The binder covers a largely helical surface of the target, a sporulation initiation factor Spo0A C-terminal domain-containing protein from Eubacteriales. The surface comprises a hydrophobic patch of leucine, isoleucine and tyrosine side chains, an adjoining proline-containing loop and an acidic edge.

Target sequence: MPLKDIILLIQSVSGHPCHKSYYHLALAVYYCCDFQIYHGFCLDRQIYPLISDETELPVKSISRSISRAVCDCWDYGNRKKLDQIASRHLTEKPTPKEFIVYLCSYLMGFSADLMI

The starting design is a two-helix minibinder of 67 residues: SARARSRARRRRSAQEFFLLWKAARIQALRDGEFSEAEFERNWDGFERWFEEVLRQLEEEARRDRRQ

Folding the sequences together gives this model.
């Protein structure tokens, strides 16, 4: 998945886009799309270690950073757009795994006809 | 060395993200999604983050040259 498409989608739901947590979130979506790990995957075992290697930060720090981005989107971001991305009305804040899967599914599930 | 190659990769990755993120923020400004003042505040903070990433990578390089 092109990094530009990931960035545009994340910014569409971001509350405060100038936080480093969005770099970590973008990497998570990138790796999730690249490995096509939608069902049964373990975020902590399969995705966060890749980000940890890329950034030289501990997995725990990556986890907290991505949680922070999810909270920012939920508390301050575009909730109508987030519902569109999830294809449902969200009544509570998604977990980081759910959030990443919503973004990846949106990016990967669209045909060229739907995106153009 | 493996460490030098790793730093080069991380620098390129962060730089690509920074430039693409910037381009998207500029387009949002042109589309009227926020004010010029909001753009400048958000951009200054993001630019400072990117400069800090570059500074840390240079510090690692200095340490590796000493050892």

On its first helix, Phe17, Leu20 and Trp21 cover the target patch around Leu3, Ile7, Tyr22 and Tyr23, while Arg9 and Arg10 face the target's acidic edge at Glu54 and Glu56. On its second helix, Phe46 meets target Cys18, and Trp49 lies against target Lys20 and Tyr23.

All structures and binding effects described here are computed, not measured. Each design carries mutations in the binder and is compared with the incumbent, the best design so far, from which it is made.

## Design 1

With Glu16Asp and Phe46Ile, the design is predicted to bind far more tightly than the start. The shorter Asp16 gives up contact with target Leu3, while Ile46 stays against target Cys18. Binder Trp49 now also reaches Cys18, and binder Arg10 gains a hydrogen bond to the backbone of target Asp53. A smaller residue at 46 may let the helices settle better, although neither mutation is isolated. Both are carried forward.

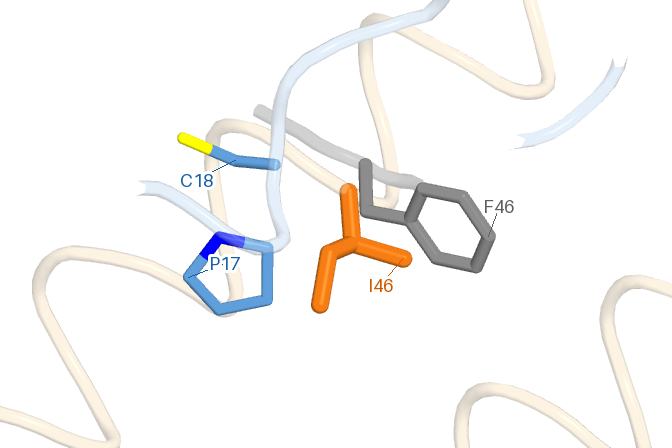
Phe46Ile beside target Pro17 and Cys18, with the old side chain gray, the new one orange and target residues blue. Here and below, any dashes link polar atoms that lie close in one sampled model; only those that persist from model to model count as bonds in the text.

## Design 2

Asp16Glu with Arg25Leu is expected to give a weaker binder. Neither acid at 16 holds a steady target contact here. Leu25 keeps the packing against target Pro17 and forms a backbone hydrogen bond to target Gln11, but binder Trp49 leaves target Cys18. These small changes do not single out a cause.

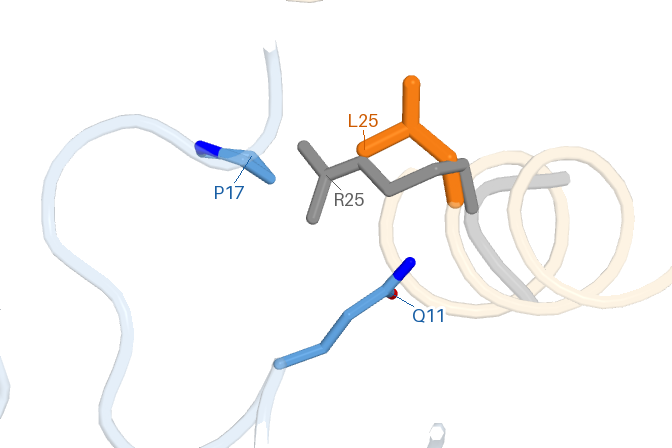
Arg25Leu beside target Gln11 and Pro17.

## Design 3

Paired with Asp31Ala, Arg25Leu yields a design predicted to bind far more weakly. Leu25 touches target Gln11 and Pro17 as the arginine does, and position 31 has no steady contact before or after. Binder Phe34 gains target Pro17, while binder Trp49 again loses target Cys18. The contacts do not explain so large a drop.

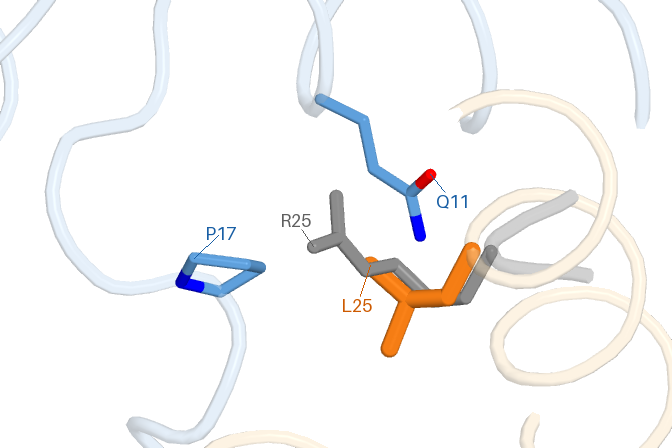
Arg25Leu with target Gln11 and Pro17.

## Design 4

Phe17His and Glu60Asp are expected to make a much weaker binder, and the variant cannot be placed reliably. In the incumbent, Phe17 lies among target Leu3, Ile7, Tyr23 and Ala26, a hydrophobic setting that probably suits the more polar histidine poorly. Binder Glu60 sits near the like charge of target Glu56, and the effect of shortening it cannot be separated.

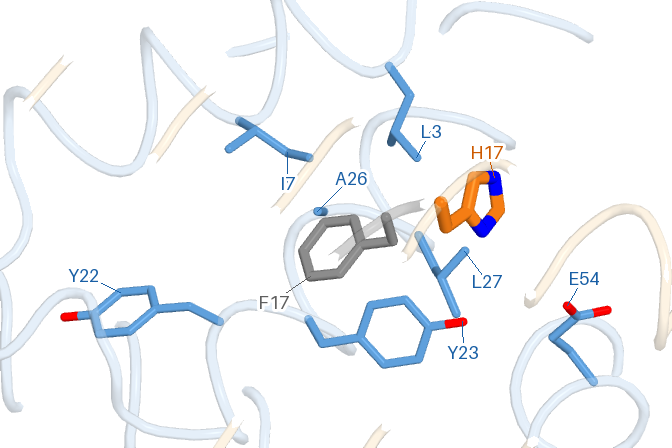
Phe17His among target Leu3, Ile7, Tyr22, Tyr23 and Ala26.

## Design 5

The design carrying Arg10Asn and Gln56Phe is predicted to bind much more weakly. Asn10 preserves the hydrogen bonds to the backbone of target Asp53 and Glu54, but replaces the salt bridge to target Glu56 with a hydrogen bond. Binder Arg9 also loses its bridge to target Glu54. Lost charge pairing plausibly outweighs the added packing of binder Phe56 against target Glu56.

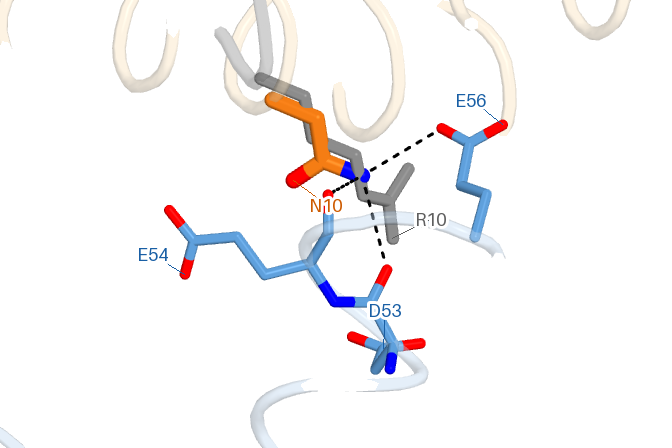
Arg10Asn facing target Asp53, Glu54 and Glu56.

## Design 6

Gly45Phe with Trp49Phe is expected to produce a far weaker binder, with no dependable pose. The incumbent's Trp49 spans target Cys18, His19, Lys20, Tyr22 and Tyr23, while its Gly45 only grazes Cys18. A smaller ring at 49 may cover too little, and a new ring at 45 may crowd the target loop.

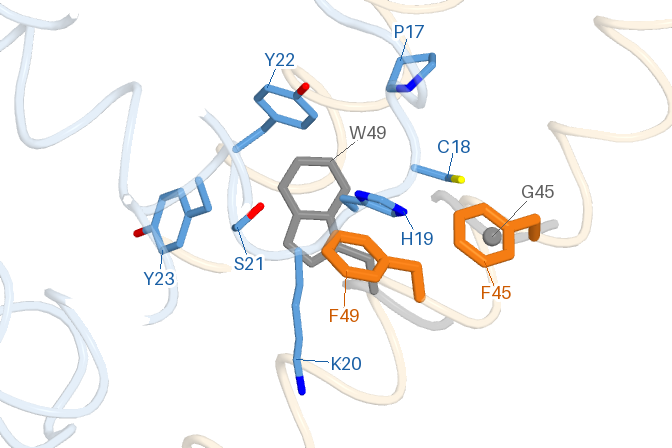
Trp49Phe and Gly45Phe laid onto the incumbent's pose, beside target Pro17 through Tyr23.

## Design 7

After Trp21Gln and Arg25Thr, the design is predicted to bind far more weakly. Trp21 contacts target Ile7, Ile10, Gln11, Pro17 and Tyr22 and hydrogen bonds to the Pro17 backbone. Gln21 merely brushes target Ile7 and His19, Thr25 scarcely reaches target Gln11, and the binder shifts. Loss of the broad indole surface is the likely, though not isolated, cause.

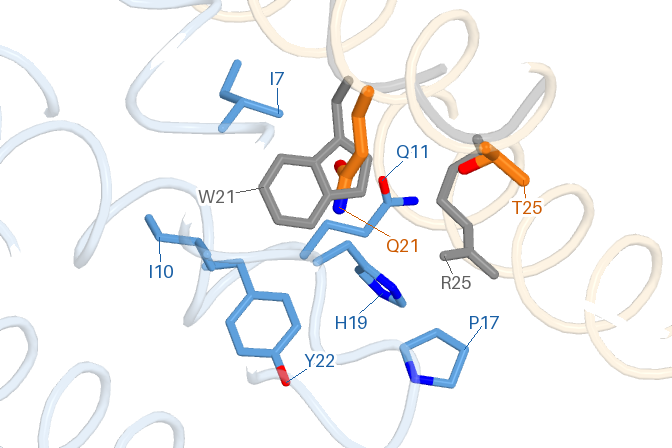
Trp21Gln and Arg25Thr with target Ile7, Ile10, Gln11, Pro17, His19 and Tyr22.

## Design 8

Arg25Lys and Leu57Val give a design expected to be a weaker binder. Lys25 retains the charge and the contact with target Gln11 but loses target Pro17, and Val57 falls short of target Glu56. The pose moves, adding hydrogen bonds from binder Ser6 and Ser13 while breaking those from binder Arg10 to target Asp53 and from binder Trp21 to target Pro17. The exchange appears unfavorable.

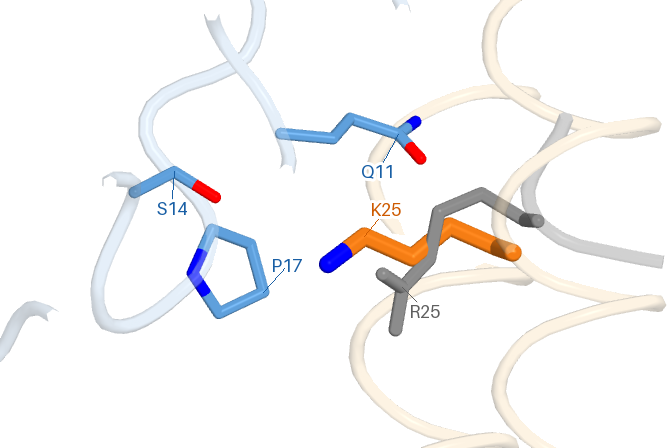
Arg25Lys near target Gln11, Ser14 and Pro17.

## Design 9

With Arg9Leu and Ile46Leu, the design is predicted to bind much more weakly, and its placement is uncertain. Leu9 cannot form the incumbent's salt bridge to target Glu54. Leu46 changes the branching of a side chain that rests on target Cys18. Either the lost charge or the altered shape could be responsible.

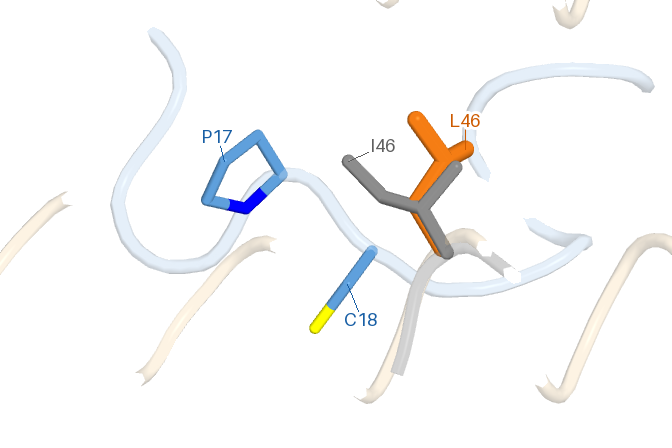
Ile46Leu beside target Pro17 and Cys18.

## Design 10

Arg9Pro combined with Leu20Val is expected to make a far weaker binder. No trustworthy complex emerges. Proline removes the charge that pairs with target Glu54 and, lacking a backbone amide hydrogen, may distort the first helix. Valine shortens a side chain that covers target Leu3 and Ile7, and it also favors helices less than leucine does.

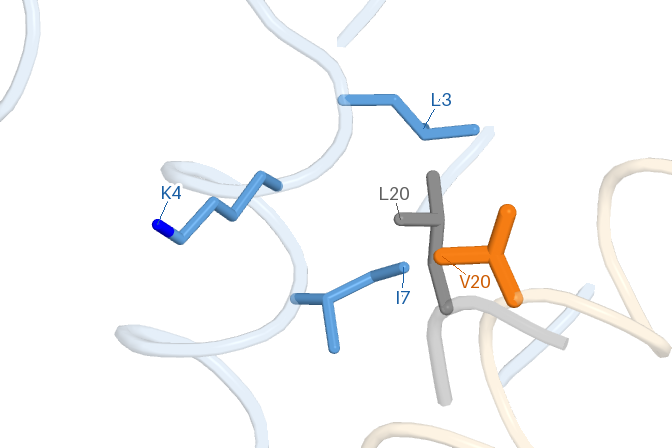
Leu20Val laid onto the incumbent's pose, near target Leu3, Lys4 and Ile7.

## Design 11

Phe17Tyr and Phe34Met yield a design predicted to bind far more tightly. Tyr17 keeps the packing against target Ile7, Tyr23 and Ala26, trades target Leu3 for Tyr22, and hydrogen bonds to the Tyr23 backbone. Binder Ser6 and Ser13 gain hydrogen bonds to target Glu56 and Tyr23, respectively, although binder Arg9 loses its salt bridge.

Position 34, in the binder's loop, has no steady target contact in either form. Tyrosine, which adds a polar tip while keeping the ring, is thus the likelier contributor, but it is not tested alone. This design becomes the incumbent.

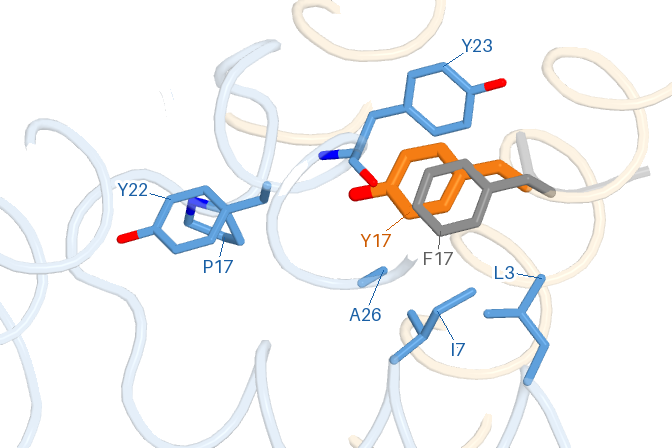
Phe17Tyr among target Leu3, Ile7, Pro17, Tyr22, Tyr23 and Ala26.

## Design 12

With Ser6Arg and Tyr17Asn, the design is expected to be a much weaker binder, and it has no credible pose. Asparagine is probably too small and polar to replace the ring against target Ile7, Tyr22, Tyr23 and Ala26. Arg6 also replaces a serine that hydrogen bonds to target Glu56, which may contribute.

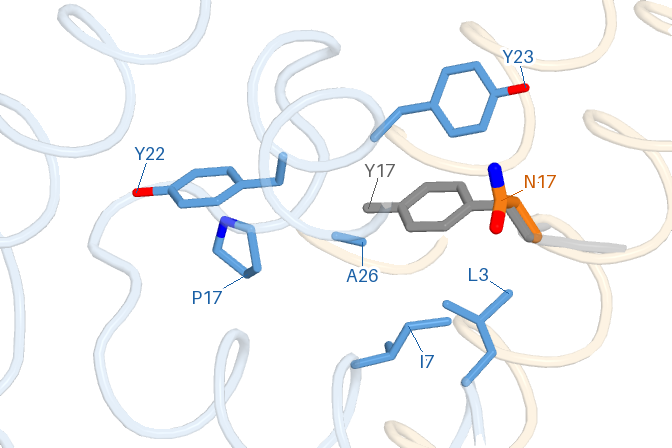
Tyr17Asn laid onto the incumbent's pose, among target Ile7, Tyr22, Tyr23 and Ala26.

## Design 13

The Leu20Met and Asn42Met design is predicted to bind far more weakly. Both methionines keep their predecessors' partners, target Leu3 and Lys4 for position 20 and target Pro17 for position 42. Binder Trp21 loses its backbone hydrogen bond to target Gln11, while binder Arg9 and Arg25 gain polar contacts. These changes leave the size of the loss unexplained.

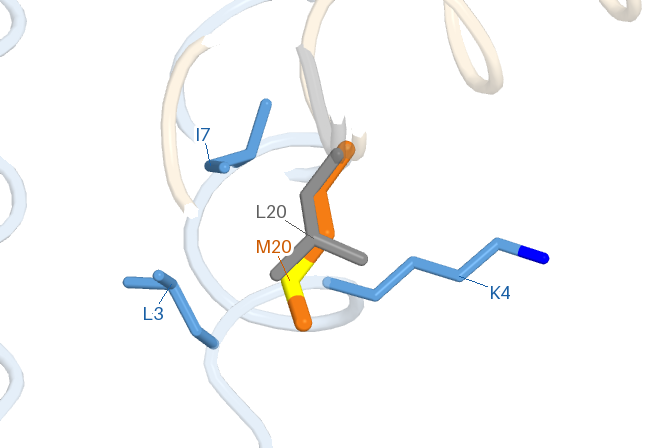
Leu20Met beside target Leu3, Lys4 and Ile7.

## Design 14

Ala24Gly with Arg25Leu is expected to give a stronger binder. Gly24 only skims target Leu8, which the alanine packs against, and position 25 remains marginal at target Gln11. Elsewhere, binder Arg9 regains its salt bridge to target Glu54, and binder Tyr17 moves its hydrogen bond to target His19, while binder Trp21 loses its bond to target Pro17.

Removing a methyl group may let the helix reseat slightly. Arg25Leu also appears in designs 2 and 3, both predicted to be weaker, so leucine is not clearly helpful by itself. Both mutations pass into the new incumbent.

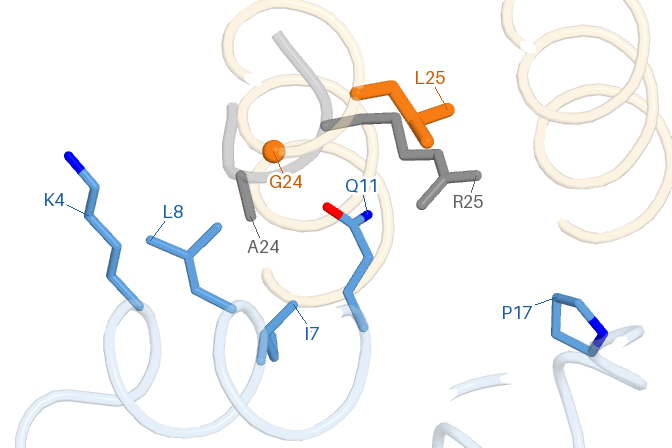
Ala24Gly and Arg25Leu near target Lys4, Ile7, Leu8, Gln11 and Pro17.

## Design 15

Carrying Asp16Glu and Trp49Ala, the design is predicted to bind much more weakly. Position 16 hardly reaches target Leu3 with either acid. Ala49, however, gives up the tryptophan's packing against target His19, Lys20 and Tyr23, and the hydrogen bonds from binder Ser13 and Tyr17 disappear. The indole probably both covers this surface and supports neighboring contacts.

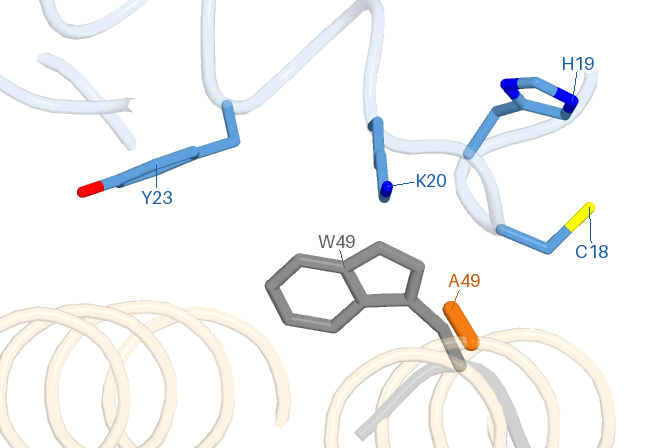
Trp49Ala facing target Cys18, His19, Lys20 and Tyr23.

## Design 16

Leu20Val and Trp49Tyr are expected to make a far weaker binder. Val20 exchanges target Leu3 for Leu8, and Tyr49 holds target His19 and Lys20 but misses Tyr23. Binder Ser13 and Tyr17 again lose their hydrogen bonds. Similar chemistry with less reach seems insufficient at one or both positions.

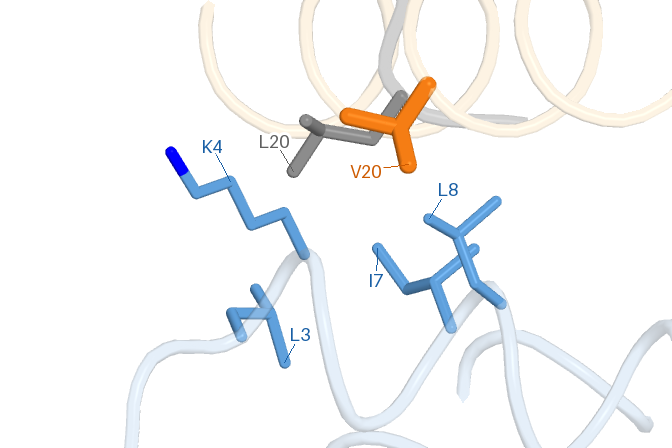
Leu20Val beside target Leu3, Lys4, Ile7 and Leu8.

## Design 17

With Arg9Leu and Ile46Val, the design is predicted to bind about as tightly as the incumbent, which stays in place. Leu9 loses the salt bridge and hydrogen bond to target Glu54, while Val46 keeps contact with target His19. The bridge therefore appears dispensable here. This casts suspicion on Ile46Leu in design 9, since valine shares isoleucine's beta branching and leucine does not, although the two backgrounds differ.

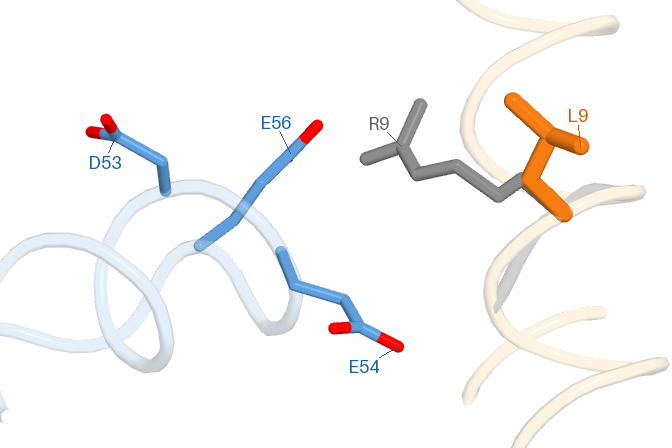
Arg9Leu near target Asp53, Glu54 and Glu56.

## Design 18

Tyr17Ser with Leu25Glu is expected to give a much weaker binder, whose position on the target is unresolved. Serine removes the ring that contacts target Ile7, His19, Tyr22, Tyr23 and Ala26. That loss probably matters more than the new charge at 25, where leucine only brushes target Gln11.

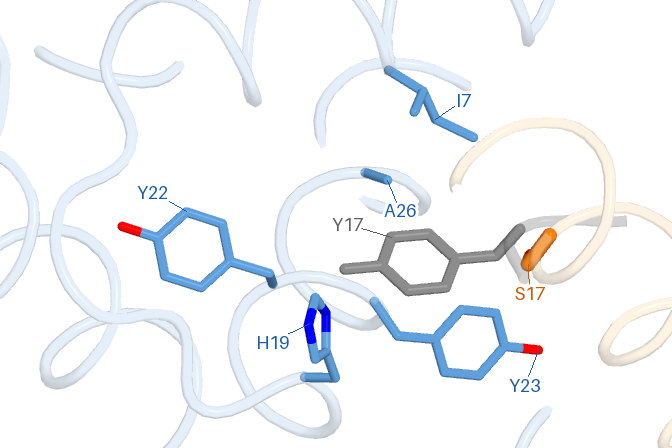
Tyr17Ser laid onto the incumbent's pose, among target Ile7, His19, Tyr22, Tyr23 and Ala26.

## What the predictions favor

Design 14 is the best overall, with a confidently modelled interface, and is predicted to bind far more tightly than the start. It carries Glu16Asp, Phe17Tyr, Ala24Gly, Arg25Leu, Phe34Met and Phe46Ile.

Final sequence: SARARSRARRRRSAQDYFLLWKAGLIQALRDGEMSEAEFERNWDGIERWFEEVLRQLEEEARRDRRQ

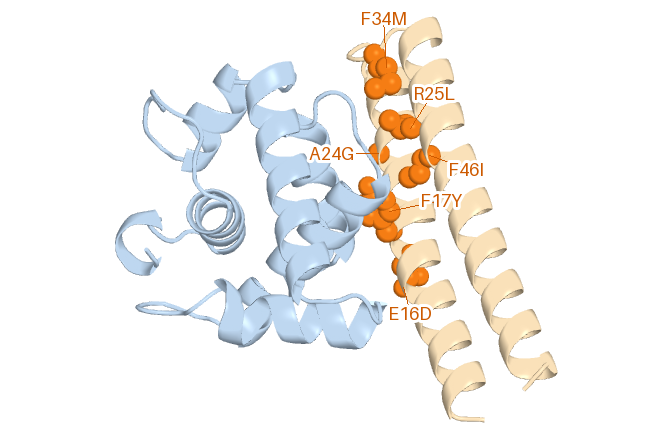
The final complex, with the target pale blue, the binder pale orange and side chains that differ from the start as orange spheres.

Because the mutations come in pairs, preferences at single positions remain inferences. The predictions favor a large hydrophobic core at binder positions 17, 20, 21 and 49. Tyrosine suits 17, where its ring meets target Ile7, Tyr22 and Tyr23 and it can hydrogen bond to target His19. Leucine at 20 covers target Leu3, Lys4 and Ile7. Tryptophan at 21 bridges the target's first helix and loop, and tryptophan at 49 spans target His19, Lys20 and Tyr23.

Around this core, the predictions favor a beta-branched hydrophobic residue at binder position 46 and arginine at 10 opposite target Glu56, with binder Ser6 and Ser13 adding hydrogen bonds. Binder Arg9 appears replaceable by leucine, and Leu25 is favored only in the design that also introduces Gly24. The changes to avoid are small or strongly polar replacements for the aromatic residues at 17, 21 and 49, smaller rings at 49, valine or methionine at 20 and loss of charge at 10. Proline within the first helix and bulk at 45 are probably unfavorable as well.